# Editing a nanobody against a Tenascin-R fibronectin type-III domain

The site on this fibronectin type-III domain of human Tenascin-R poses a problem of mixed chemistry. Its strands set hydrophobic side chains among charged and polar ones, beside a loop rich in glutamate. A binder must cover the greasy surface while compensating the polar groups it strips of water.

Target sequence: SHLHFSHVTSSSVNITWSDPSPPADRLILNYSPRDEEEEMMEVSLDATKRHAVLMGLQPATEYIVNLVAVHGTVTSEPIVGSITTGID

Starting nanobody: EVQLLESGGGLVQPGGSLRLSCAASGFTVGKFEMSWVRQAPGKGPEWVSAIYANNDNTDYADSVKGRFTISRDNSKNTLYLQMNSLRAEDTAVYYCAKLAFRRGEYKLYRGQGTLVTVSS

No experiment stands behind the structures or binding outcomes here; all are predictions. Numbering runs sequentially along each chain, without an antibody scheme. Each mutant is made from and compared with the reference, the best design so far, which is initially the starting nanobody.

## Phe101→His

Binder Phe101, in CDR3, lies against target Asn30, Met40, Asn66 and Pro78. Histidine here is predicted to destabilize the complex, so phenylalanine stays. His101 trades that packing for a hydrogen bond to target Glu37, and the nanobody shifts. The smaller, more polar ring probably covers this patch less well.

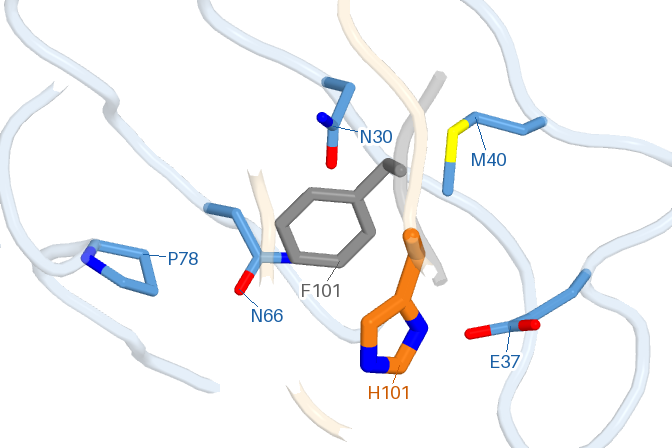
Phe101→His, with the old side chain in gray, the new in orange, and target Asn30, Glu37, Met40, Asn66 and Pro78 in blue. Dashes in these pictures mark polar contacts in a single prediction; a bond that most other predictions lack is treated as absent in the text.

## Leu99→Asn

Leu99 of CDR3 rests on target Thr75. The asparagine mutant is far less likely to bind, by the model, and is discarded. No reliable bound arrangement emerges, so new contacts are unknown. One possibility is that the amide sheds water without finding hydrogen-bond partners.

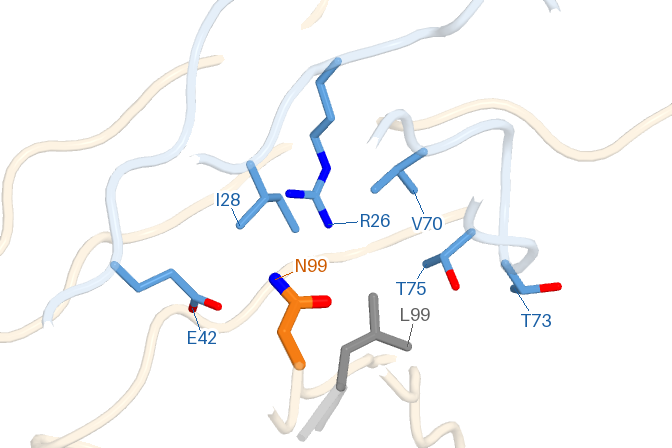
Leu99→Asn with target Arg26, Ile28, Val70, Thr73 and Thr75.

## Tyr52→Gln

In CDR2, Tyr52 leans on target Arg26 and Ser44. The edit is predicted to be damaging and is dropped. Glutamine only grazes those residues, and backbone hydrogen bonds disappear between binder Glu33 and target Glu42, and between binder Ala53 and target Ser44. The cost may lie in disturbing these neighbours more than in losing the ring.

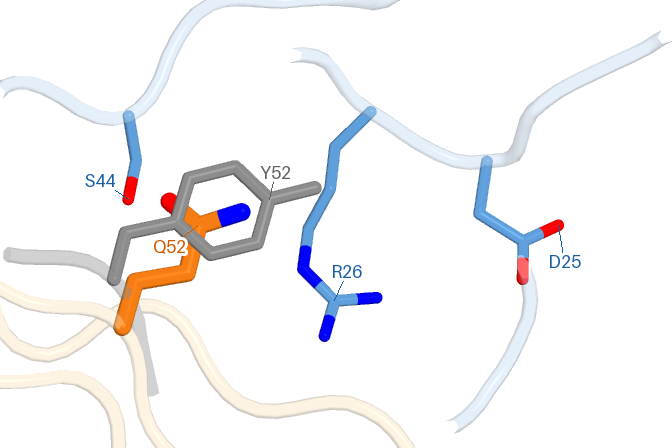
Tyr52→Gln with target Asp25, Arg26 and Ser44.

## Val29→Phe

Val29, in CDR1, has no lasting contact with the target. Phenylalanine is predicted to stabilize the complex, and this mutant becomes the reference. Phe29 makes no steady contact either, but binder Lys31 now meets target Met41. The larger side chain may act indirectly, by adjusting how CDR1 sits.

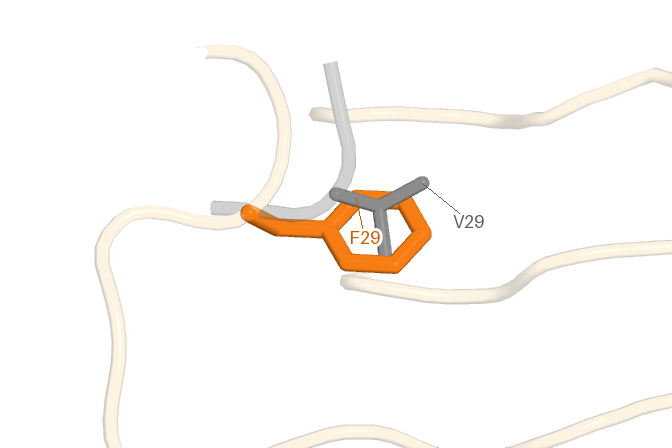
Val29→Phe, with no target residue close enough to draw.

## Ala53→Lys and Leu99→Tyr

In the reference, CDR2 Ala53 only brushes target Glu42 and Ser44, while CDR3 Leu99 touches target Thr75. Together the edits are predicted to be severely damaging, and neither is kept. The model cannot place the nanobody with confidence. Both side chains grow, so crowding is plausible, but the blame cannot be divided.

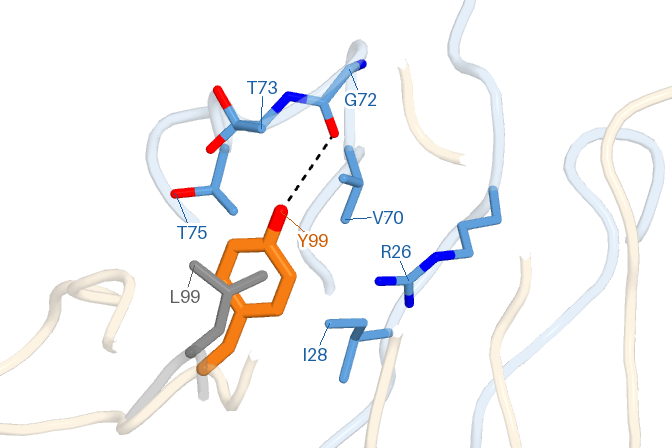
Leu99→Tyr with target Arg26, Ile28, Val70, Thr73 and Thr75.

## Ala53→Arg

Here binder Ala53, at the fringe of target Glu42 and Ser44, changes alone. By the model, the mutant is less likely to bind, so alanine remains. Arginine merely skims target Met41 and Glu42. Binder Phe32 gains contact with target Met40, while binder Phe101 loses target Asn30. The edit seems to add bulk without earning a salt bridge, despite the nearby acid.

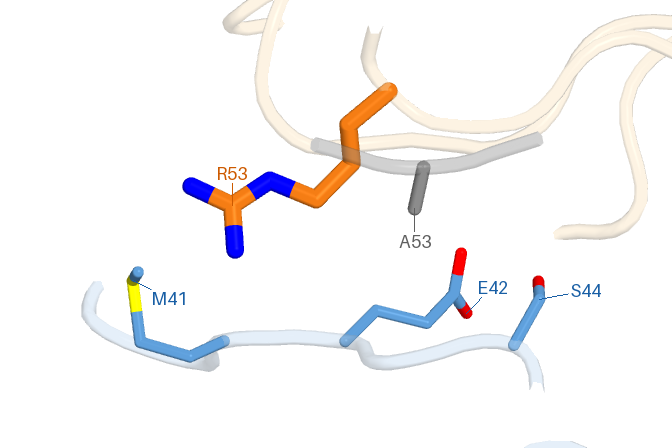
Ala53→Arg with target Met41, Glu42 and Ser44.

## Glu33→Trp

Glu33 of CDR1 lies against target Arg26 and Ile28. It forms a salt bridge with that arginine, a hydrogen bond to target Ser44 and a backbone hydrogen bond to target Glu42. Tryptophan is predicted to destabilize the complex greatly and is rejected. Its ring reaches target Ile28 and Val70, but the polar links vanish, and binder Phe32 and Leu99 lose their former partners. Hydrophobic contact apparently cannot replace a well-matched charge and its hydrogen bonds.

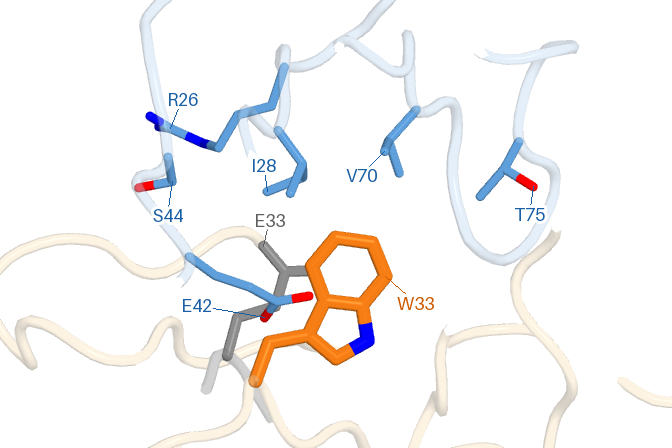
Glu33→Trp with target Arg26, Ile28, Glu42, Ser44 and Val70.

## Glu33→Tyr and Leu99→Tyr

Tyrosines replace binder Glu33, the partner of target Arg26, and binder Leu99, which covers target Thr75. The model finds this mutant much less likely to bind, and the reference stands. No trustworthy docking results. Lost charge pairing, excess bulk or both could be responsible.

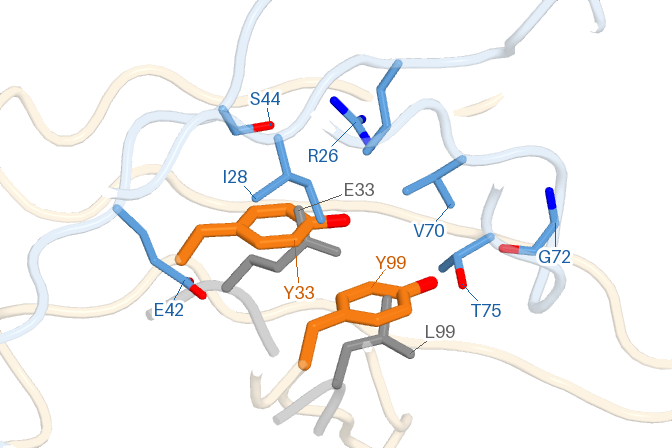
Glu33→Tyr and Leu99→Tyr with target Arg26, Ile28, Glu42, Ser44 and Thr75.

## Glu33→Leu and Asn54→Thr

The salt-bridging binder Glu33 changes along with CDR2 Asn54, which hydrogen-bonds to the backbone of target Glu42. The pair is predicted to be highly damaging and is set aside. The bound geometry is again uncertain. Leucine is nearer glutamate in size than the aromatics are, which hints that the carboxylate matters, although the threonine may contribute too.

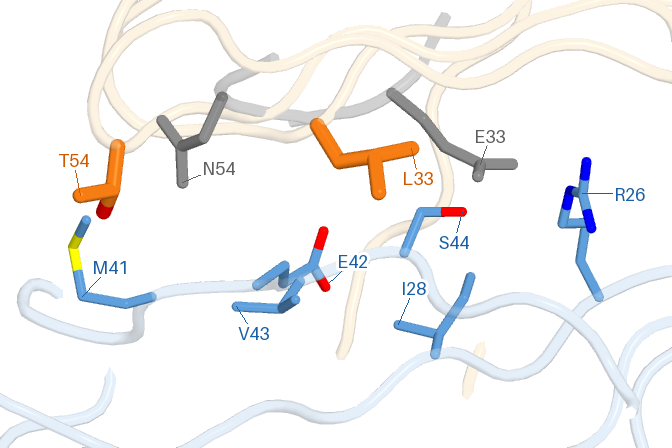
Glu33→Leu and Asn54→Thr with target Arg26, Ile28, Glu42 and Ser44.

## Arg102→Lys

Arg102, in CDR3, makes glancing contact with target Glu37. Lysine is predicted to be tolerated, with essentially no change, and the reference keeps arginine. Lys102 finds no steady partner, and binder Lys31 and Phe101 lose target Met41 and Asn30, respectively. Keeping the charge at a peripheral position probably disturbs little that matters.

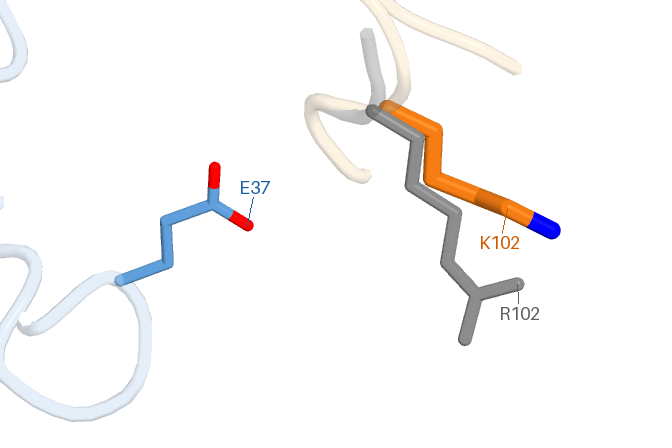
Arg102→Lys with target Glu37.

## Phe32→His and Arg103→Gly

Phe32 of CDR1 rests against target Glu42, and Arg103 of CDR3 just reaches target Glu37. These edits are predicted to destabilize the complex and are not carried forward. His32 hydrogen-bonds to target Glu42 and Gly103 remains marginal, while binder Glu33 loses its bond to target Ser44. The new hydrogen bond may not repay the lost packing, or glycine may loosen CDR3.

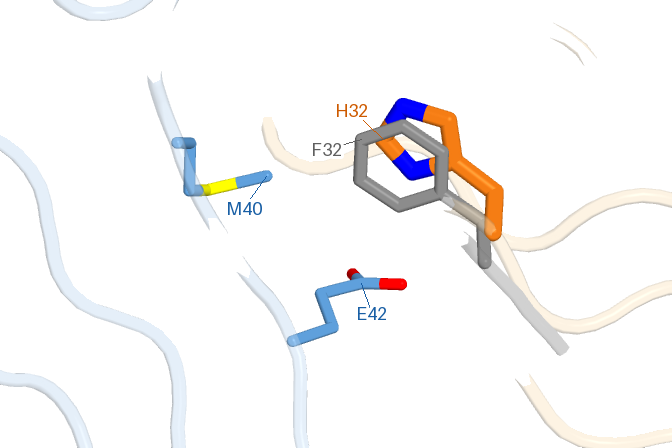
Phe32→His with target Met40 and Glu42.

## Tyr106→Gln

Tyr106 of CDR3 covers target Ile28, Val68 and Thr75 and hydrogen-bonds to target Asn30 and Glu42. Glutamine is predicted to destabilize the complex sharply, so tyrosine is retained. Gln106 still bonds to target Asn30 and touches target Asn66 and Val68, but misses the other former partners. Binder Leu99 also leaves target Thr75. Tyrosine likely suits this mixed surface because it offers a broad ring and a polar tip together.

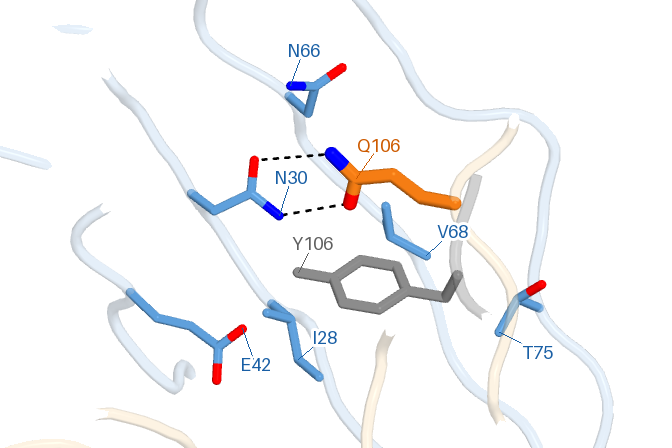
Tyr106→Gln with target Ile28, Asn30, Glu42, Asn66, Val68 and Thr75.

## Phe32→Arg and Ala53→Lys

Binder Phe32 sits on target Glu42, and binder Ala53 lightly touches target Glu42 and Ser44. With both replaced, the nanobody is far less likely to bind, by the model, and the reference is unchanged. Arg32 lies against target Met40 and bonds to its backbone, while Lys53 has no steady contact. Binder Lys31 gains a salt bridge to target Glu39, but binder Trp47 and Tyr52 lose target Gly72 and Arg26, respectively. The added charge may draw CDR1 toward the acidic loop at the expense of packing elsewhere.

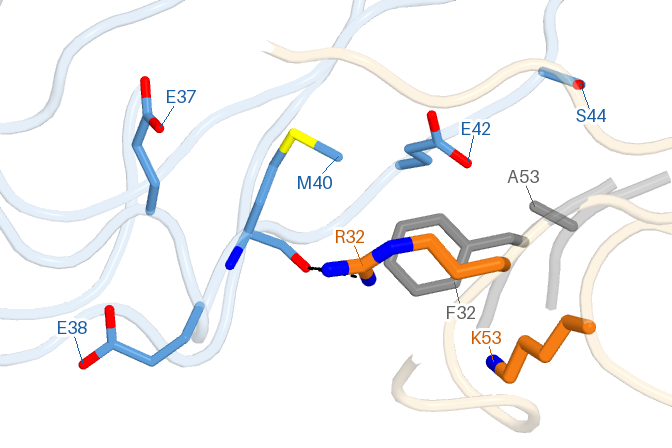
Phe32→Arg and Ala53→Lys with target Glu37, Glu38, Met40, Glu42 and Ser44.

## Asn57→Gln and Glu105→Arg

Neither CDR2 Asn57 nor CDR3 Glu105 touches the target consistently. The pair of edits is predicted to be slightly advantageous, and both enter the reference. The new side chains also lack steady partners, so contacts do not explain the gain. Swapping a negative charge for a positive one might suit this acidic target at a distance.

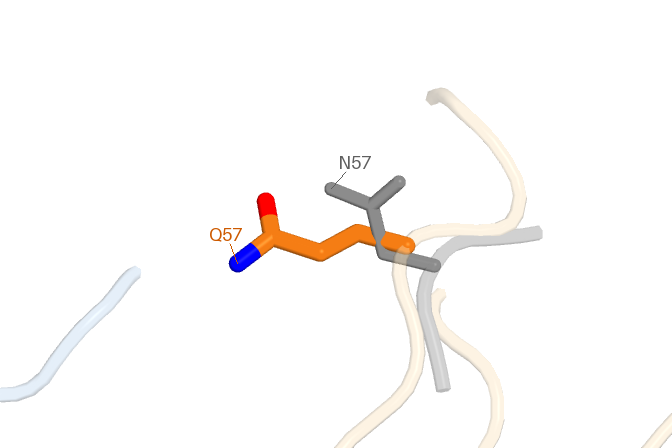
Asn57→Gln, with no target residue near enough to show.

## Tyr52→Gly and Asn55→Gly

Within CDR2, Tyr52 contacts target Arg26 and Ser44, whereas Asn55 has no regular target partner. The glycines are predicted to stabilize the complex slightly, making this mutant the reference. Gly52 hardly reaches target Ser44, and Gly55 makes no steady contact. However, binder Lys31 gains a hydrogen bond to the backbone of target Met40, and framework Trp47 adds contacts with target Asp25 and Thr73. A slimmer, more flexible loop may let the nanobody settle in a way that glutamine at position 52 does not, though neither glycine can be credited alone.

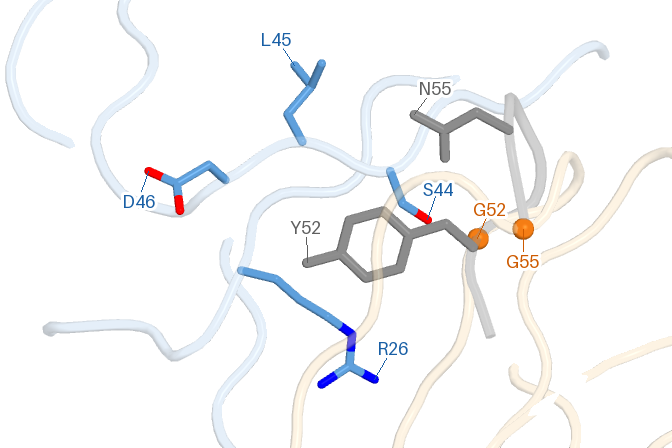
Tyr52→Gly and Asn55→Gly with target Arg26, Ser44, Leu45 and Asp46.

## The resulting design

The best design overall carries Val29→Phe, Tyr52→Gly, Asn55→Gly, Asn57→Gln and Glu105→Arg. By the model, it is far more likely to bind than the starting nanobody, and its interface is predicted with confidence. Binder Gln57, which has no steady partner when introduced, now lies along target Ser44, Leu45 and Asp46 and hydrogen-bonds to the backbone of that aspartate.

Final sequence: EVQLLESGGGLVQPGGSLRLSCAASGFTFGKFEMSWVRQAPGKGPEWVSAIGANGDQTDYADSVKGRFTISRDNSKNTLYLQMNSLRAEDTAVYYCAKLAFRRGRYKLYRGQGTLVTVSS

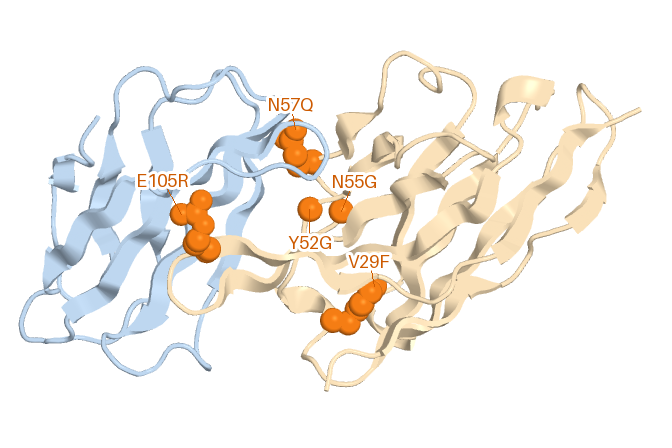
The whole final complex, with the target in pale blue, the binder in pale orange and side chains that differ from the start as orange spheres.

## What this target wants from a binder

The predictions favor an interface carried by binder positions 33, 99, 101 and 106. These call for a carboxylate at 33 to pair with target Arg26, an aliphatic side chain at 99 over target Thr75, a nonpolar ring at 101 against target Met40 and Pro78, and a tyrosine at 106 that both packs and hydrogen-bonds. Binder Phe32, Trp47, Gln57 and Leu108 extend the contact surface.

The modelled gains come from around this core: phenylalanine at binder position 29 and, more modestly, glycines at 52 and 55 together, and glutamine at 57 with arginine at 105. The predictions disfavor removing the acid at 33, swapping the packing residues at 99, 101 or 106 for more polar ones, and placing long basic side chains at 53, even though target acids lie close by.